# Editing a minibinder against a pyridoxamine 5'-phosphate oxidase domain protein

The target was a pyridoxamine 5'-phosphate oxidase N-terminal domain-containing protein.

Target sequence: MNDVVKFLQDSPIQYLATVGSDNKAKCRPFTFVGEIDEKLWFCTDNQHEAYMDMQYNPWIEFAGPGSENSWMRLSGKAVFEENMEAKKICLSVPLVKEYYKTADNPALAVFYLADAHAQIADMYENSPKRYDL

Starting minibinder, 65 residues: SMSEEERKEIEEFFFKTAEEYMKEIEEKAEEVRAAGASDKETREAVKDIMRDLMRLLAIYLMIMQ

Co-folded model of the target and the binder:
Amino acid sequence: MNDVVKFLQDSPIQYLATVGSDNKAKCRPFTFVGEIDEKLWFCTDNQHEAYMDMQYNPWIEFAGPGSENSWMRLSGKAVFEENMEAKKICLSVPLVKEYYKTADNPALAVFYLADAHAQIADMYENSPKRYDL
Amino acid sequence: SMSEEERKEIEEFFFKTAEEYMKEIEEKAEEVRAAGASDKETREAVKDIMRDLMRLLAIYLMIMQ
């Protein structure tokens, strides 16, 4: 857990892959909210394609580069659940606060990743480190 | 869905805030280099601000999709 959390904190821009209702891959930039009670939390807008895709098929994967020529794959099941602490962390980012204003905004949705697995590898093909979360 | 007015407001807010972060990075880097920091030490000194800027960018891209 610590290595995965540190990776996400140090490399905020990750890319989320989802399966659309057309059964095709979709991908877009995403960012990590934080670890709360040993779960990895994320936020999204319930009007966006990513949210709708995750309602259709909750099995998702993040991928993105890290520091020092590393990259991570992080997969699992998106579980949407009300969490005021997660919403407050999301709103601590100035642009989230500016656009959504408050945690009561009905468009703001948060989720954690259940049954998560991560793999951190470097670009020099050293043995990857694997994590069950 | 975002109106053109909202889009312009968010865009202006993003660039203003990003410029503020970039100025902070520059000022911090100048400060630590004047105190003798190596390139590596300088990167470490600005790392947290750079992370905040990158997170701001990720959120901007998520909102504007």

The binder laid two helices across a largely nonpolar site, running from target P12 and I13, past P29, F30 and T31, to a helix bearing L95, Y99 and Y100. Charged target residues included K6, D10, E98 and K101. Every structure and outcome here was computed, not measured.

## 1. L56I and A58V

Binder L56 rested on target L95, and binder A58 on target I13 and T31. The paired mutation was predicted to boost affinity, and this mutant became the running best.

I56 only grazed target L95, while V58 kept alanine's partners and added target P29 and F30. Valine may have filled this nonpolar patch more completely, although neither edit was tested alone.

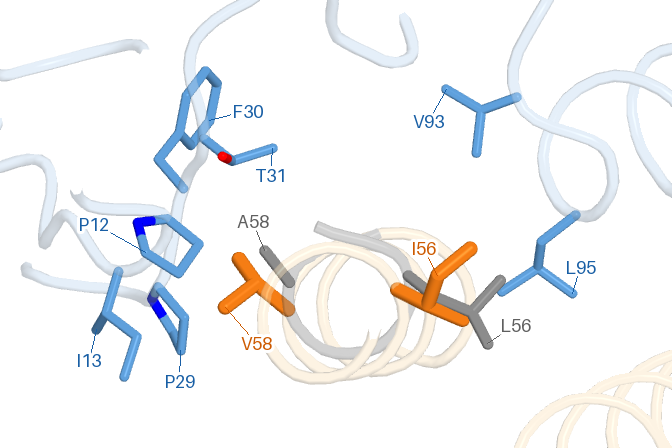
A58V and L56I, with old side chains gray and new ones orange, beside target residues in blue, including I13, P29, F30 and L95. Each close-up shows one of several predicted models, with close polar atoms joined by dashes; the text follows the consensus of the predictions, so the two can differ.

## 2. F13I and M62T

F13, on the binder's first helix, covered target P94, L95 and E98; M62, on the second, met target F30. Predicted binding strength seemed far lower than for the running best.

I13 lost target P94, and T62 left target F30, merely brushing P29 and H48. Both smaller side chains probably buried less nonpolar surface.

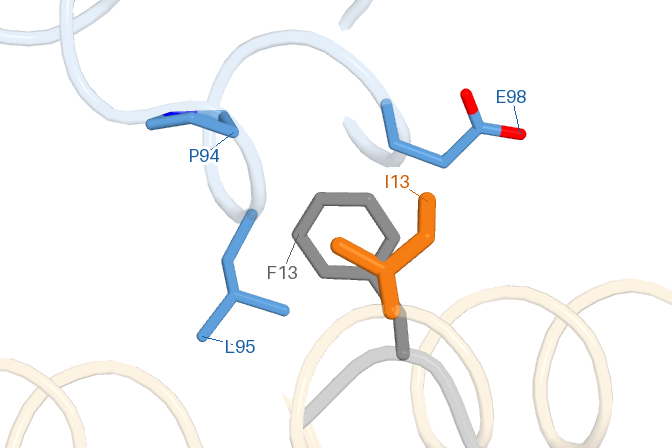
F13I beside target P94, L95 and E98.

## 3. M2W and I63L

M2, in the binder's opening loop, touched target Y99, and I63 lay against target L95, Y99 and Y100. In the modelling, this form performed far worse than the running best.

W2 added a hydrogen bond to target Y99, and L63 kept isoleucine's partners. Binder E6 lost target Y99, but the contacts did not explain so large a drop.

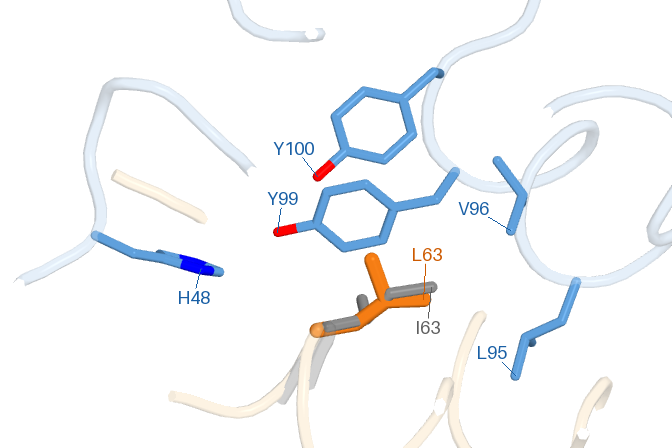
I63L among target L95, Y99 and Y100.

## 4. R51I and M62F

Binder R51 lay across target D10 and P12, while M62 contacted target F30. The variant showed much poorer predicted binding.

I51 kept arginine's partners, but F62 exchanged target F30 for C43 and T44, and binder V58 lost target P29 and T31. The rigid ring may have unsettled the neighbouring fit.

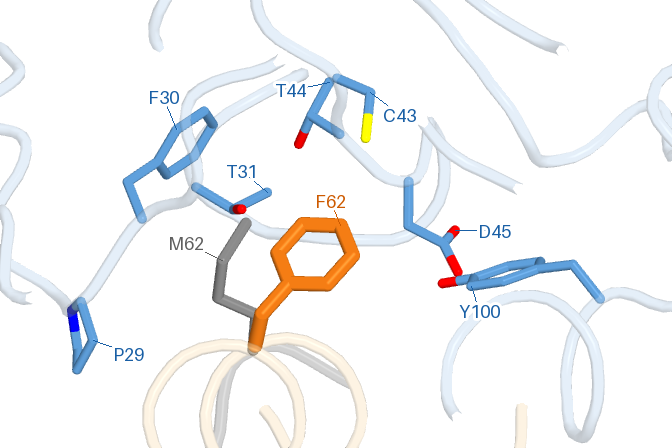
M62F near target F30, C43 and T44.

## 5. V58I and M62Y

Binder V58 nestled among target I13, P29, F30 and T31, sharing F30 with binder M62. These edits were predicted to compromise affinity severely.

I58 retained only target I13 and P29. Y62 kept target F30 and hydrogen-bonded to T44 and H48. Added bulk at two sites a helical turn apart may have cost more than those bonds returned.

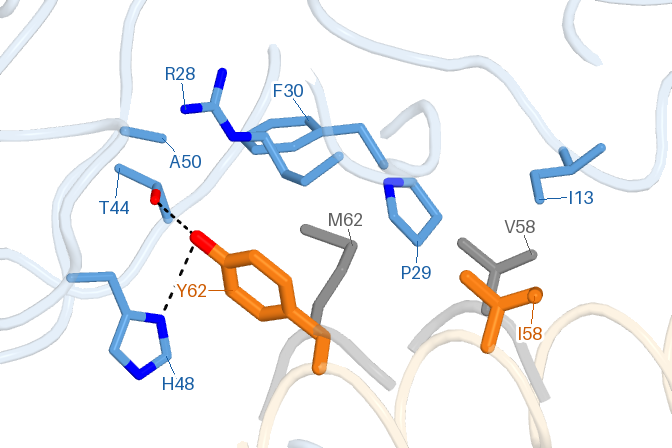
M62Y and V58I with target I13, P29, F30, T44 and H48.

## 6. I10Y and R55Y

Binder I10 touched target E98 and Y99. R55 lay along target P12 and T31, hydrogen-bonding to T31 and the backbone of L8 and Q9. Computed binding strength seemed lower than for the running best.

Y10 gained a hydrogen bond to the target's L95 backbone. Y55 reached target V93 but made none of arginine's hydrogen bonds, a plausible source of the loss.

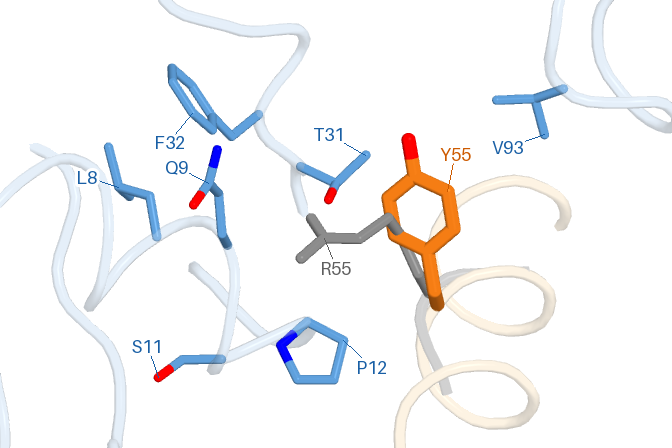
R55Y amid target L8, Q9, P12, T31 and V93.

## 7. E6R and F14Y

On the binder's first helix, E6 met target Y99 and F14 met target L95. This form was predicted to perform on a par with the running best, and was not kept.

Y14 stayed on target L95. R6 formed a salt bridge and a backbone hydrogen bond with target E98, but approached the positive K101, so attraction and repulsion may have cancelled.

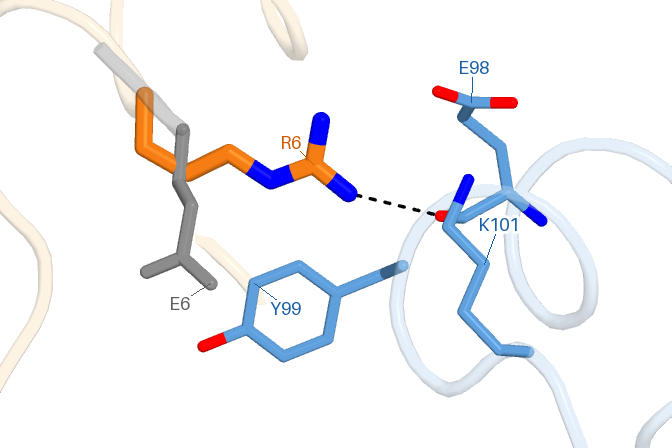
E6R beside target E98, Y99 and K101.

## 8. M2R and R55M

Binder M2 leaned on target Y99, and R55 hydrogen-bonded to target L8, Q9 and T31. The variant showed far poorer modelled binding.

R2 gained a salt bridge to target D45 and hydrogen bonds to H48 and Y99, while M55 touched only target P12. Methionine lacks arginine's hydrogen-bond donors, and the gains elsewhere apparently could not compensate.

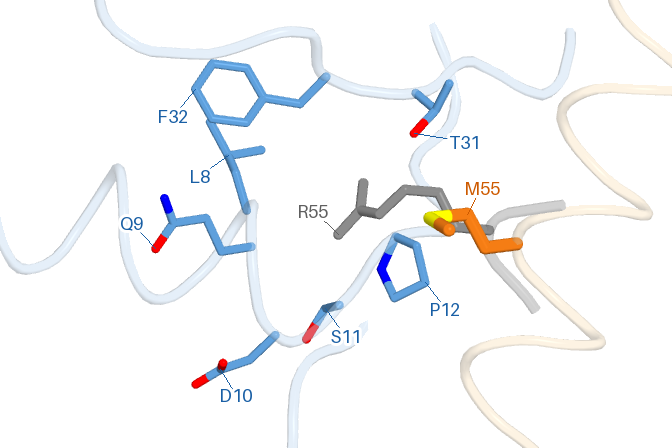
R55M with target L8, Q9, P12 and T31.

## 9. E9R and R51I

Binder E9 had no lasting partner on the target, and R51 rested on target D10 and P12. The mutation pair boosted predicted affinity, and both edits joined the running best.

R9 formed a salt bridge with target E98, despite nearby K101, and I51 kept arginine's contacts. Binder K47 paired with target D10, though close to the like-charged K6, and R55 bonded to the target's F32 backbone. Better charge pairing may have helped. R51I also appeared in mutant 4, which cast further suspicion on M62F there.

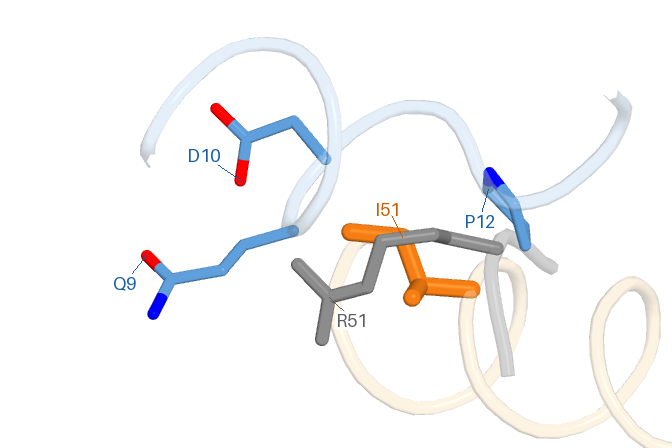
R51I next to target Q9, D10 and P12.

## 10. R9N and I10H

Binder R9 paired with target E98, and I10 touched target Y99. Predicted binding strength seemed lower than for the running best.

N9 made no persistent contact, while H10 stayed on target Y99 and hydrogen-bonded to E98. That bond was perhaps a poor substitute for the salt bridge.

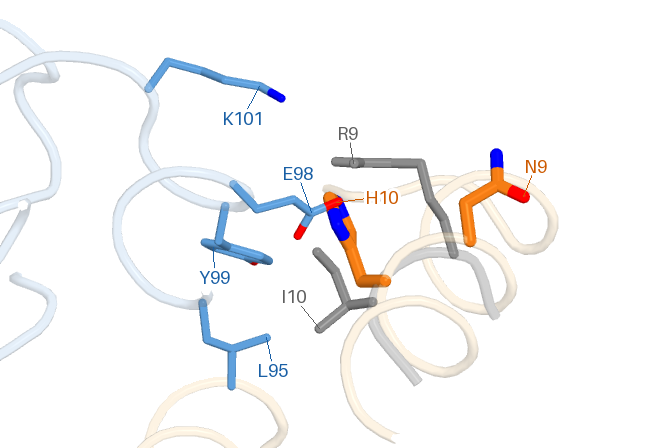
I10H and R9N near target E98, Y99 and K101.

## 11. V58S and M62I

Binder V58 occupied the patch formed by target I13, P29, F30 and T31, and M62 adjoined target F30. This form was computed to perform far worse than the running best.

S58 traded valine's packing for a hydrogen bond to the target's F30 backbone, and I62 touched target P29 and F30. Binder R55 also lost its bonds to target T31 and F32. Reduced burial and those broken bonds could both have contributed.

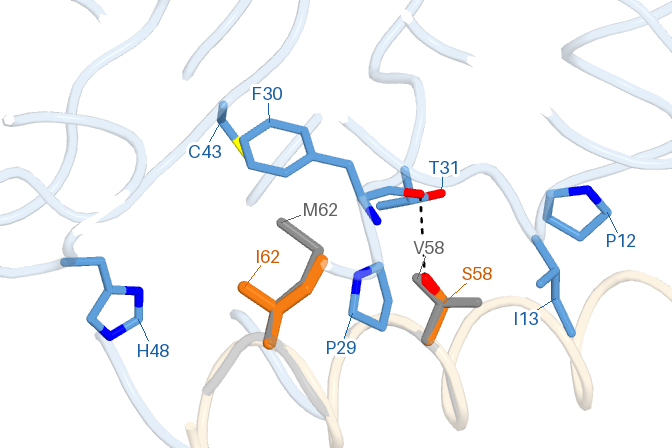
V58S and M62I against target I13, P29, F30 and T31.

## 12. F13N and I51V

Binder F13 spanned target P94, L95 and E98, and I51 met target D10 and P12. The variant showed poorer predicted binding.

V51 kept the same partners, whereas N13 hydrogen-bonded to target E98 and let go of P94 and L95. As in mutant 2, removing the ring probably left nonpolar surface uncovered.

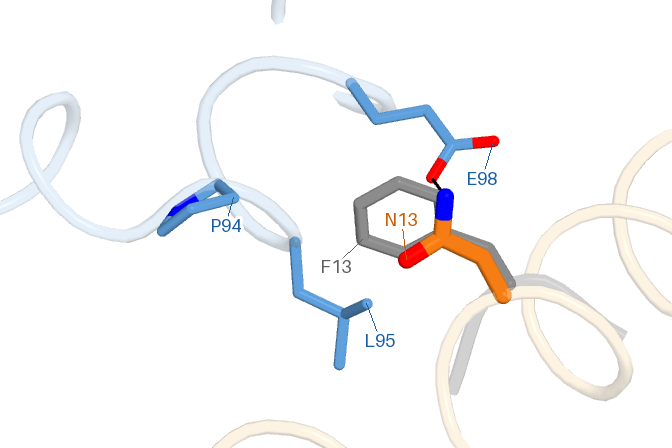
F13N facing target P94, L95 and E98.

## 13. I59L and L61M

Binder I59 sat among target T31, V93, L95 and V96, and L61 touched target P29. The edits were predicted to spare affinity without improving it, and the running best stayed.

L59 lost target L95 but kept its other partners, and M61 remained on target P29. Both positions seemed tolerant of similar hydrophobic side chains.

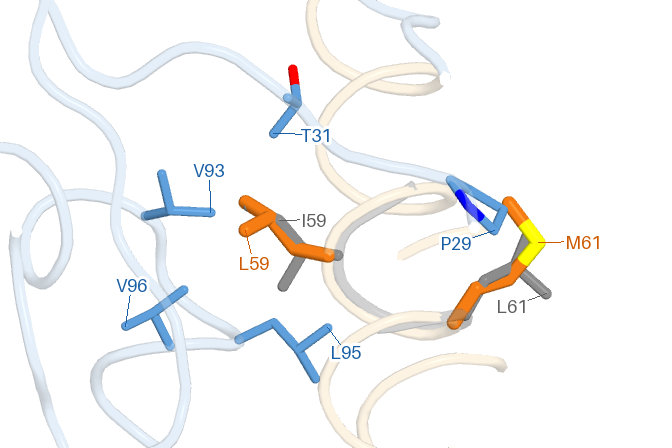
I59L and L61M with target P29, T31, V93, L95 and V96.

## 14. M62W and Q65L

Binder M62 contacted target F30, and the terminal Q65 contacted target H48. Modelled binding strength seemed far below that of the running best.

W62 spread over target F30, C43, T44, H48 and Y100, while L65 disengaged. Binder R55 lost its bonds to target T31 and F32, and V58 lost target T31. The large ring may have made its contacts at its neighbours' expense.

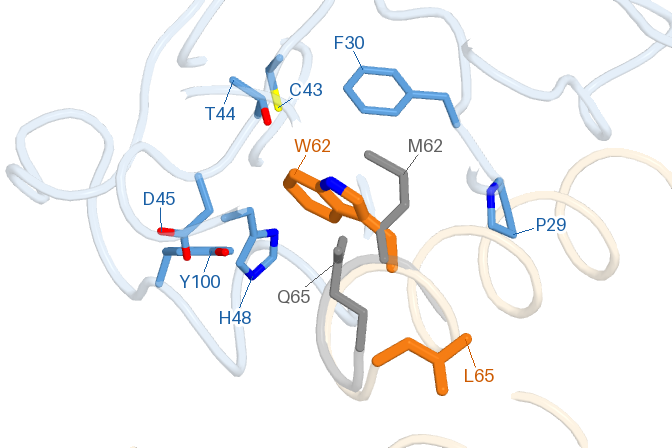
M62W and Q65L around target F30, C43, T44, H48 and Y100.

## 15. R55V and I56F

Binder R55 hydrogen-bonded to target T31 and the Q9 and F32 backbone, while I56 skimmed target V93 and L95. In the prediction, this form performed far worse than the running best.

F56 settled on target L95, and V55 on target P12 and I13. The salt bridge from binder K47 to target D10 disappeared. Valine's side chain cannot hydrogen-bond, which likely contributed to the drop.

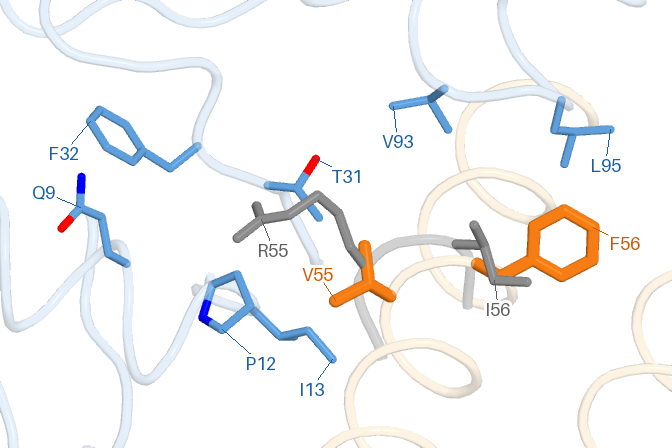
R55V and I56F near target Q9, P12, T31, F32 and L95.

## 16. E24R and I59V

Binder E24, on the first helix, had no regular target contact; I59 touched target T31, V93, L95 and V96. The mutation pair was predicted to boost affinity, and this mutant became the running best.

R24 also found no partner, V59 gave up target T31, and binder I56 reached target P94. A smaller side chain may have eased the fit, or the charge reversal may have acted at a distance; the contacts did not settle it.

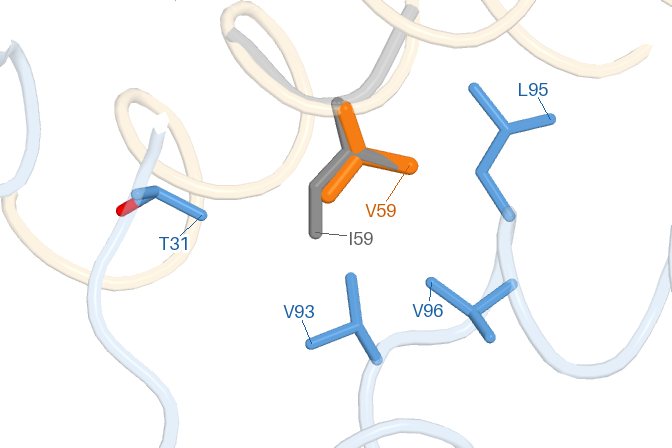
I59V among target T31, V93, L95 and V96.

## 17. R55Y and I63M

Binder R55 bonded to target Q9, T31 and F32, and I63 lay against target L95, Y99 and Y100. The variant showed far poorer computed binding.

Of those hydrogen bonds, Y55 preserved only that to the target's F32 backbone. M63 lost target Y100, and binder K47 lost its salt bridge. Polar and nonpolar losses probably added up.

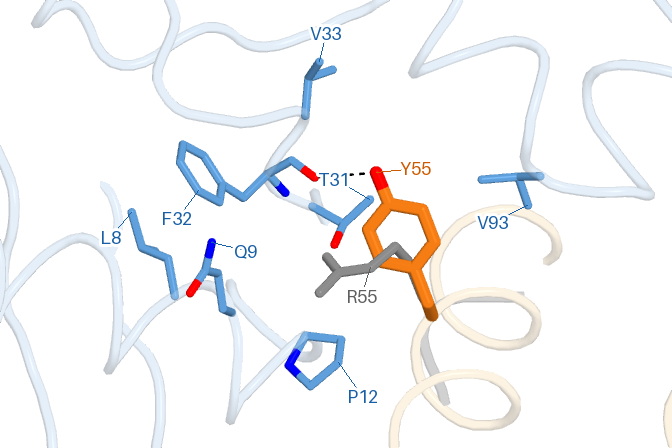
R55Y beside target Q9, P12, T31, F32 and V93.

## 18. R55Q and L61Y

Binder R55 again began with bonds to target Q9, T31 and F32, and L61 rested on target P29. Predicted binding strength seemed lower than for the running best.

Y61 stayed on target P29. Q55 held the target's F32 backbone but missed Q9 and T31, suggesting that glutamine lacked the reach and donors to replace arginine.

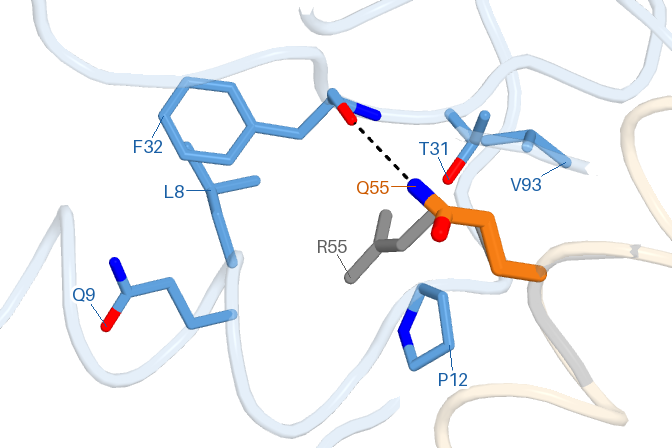
R55Q with target Q9, P12, T31, F32 and V93.

## The resulting design

The overall best was mutant 16, carrying E9R, E24R, R51I, L56I, A58V and I59V. It was predicted to bind far better than the start, with a confidently modelled interface.

Final sequence: SMSEEERKRIEEFFFKTAEEYMKRIEEKAEEVRAAGASDKETREAVKDIMIDLMRILVVYLMIMQ

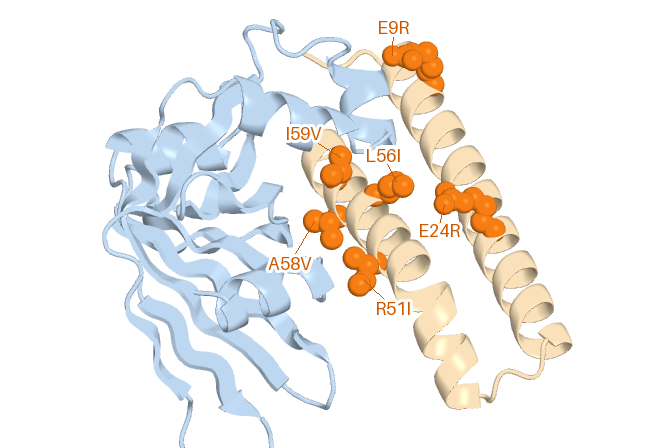
The whole final complex, with the target pale blue, the binder pale orange and side chains that differ from the start as orange spheres.

## What this target wants from a binder

Edits always came in pairs, so preferences at single positions remain inferences. The predictions favored arginine at binder position 55, hydrogen-bonding to target T31 and nearby backbone; every mutant replacing it fared worse. They also favored a compact valine at 58 against target I13, P29, F30 and T31, and a flexible methionine at 62 on target F30. Mutants with branched or aromatic residues at 62 all fared far worse.

Along the target's P94 to Y100 stretch, the predictions favored an aromatic ring at binder position 13, isoleucine at 63 and an aliphatic residue at 59. Arginine at binder position 9 plausibly helped by pairing with target E98, and isoleucine served at 51 against target D10 and P12. They argued against trading nonpolar packing for isolated hydrogen bonds, or adding bulk that disturbed binder R55 and V58.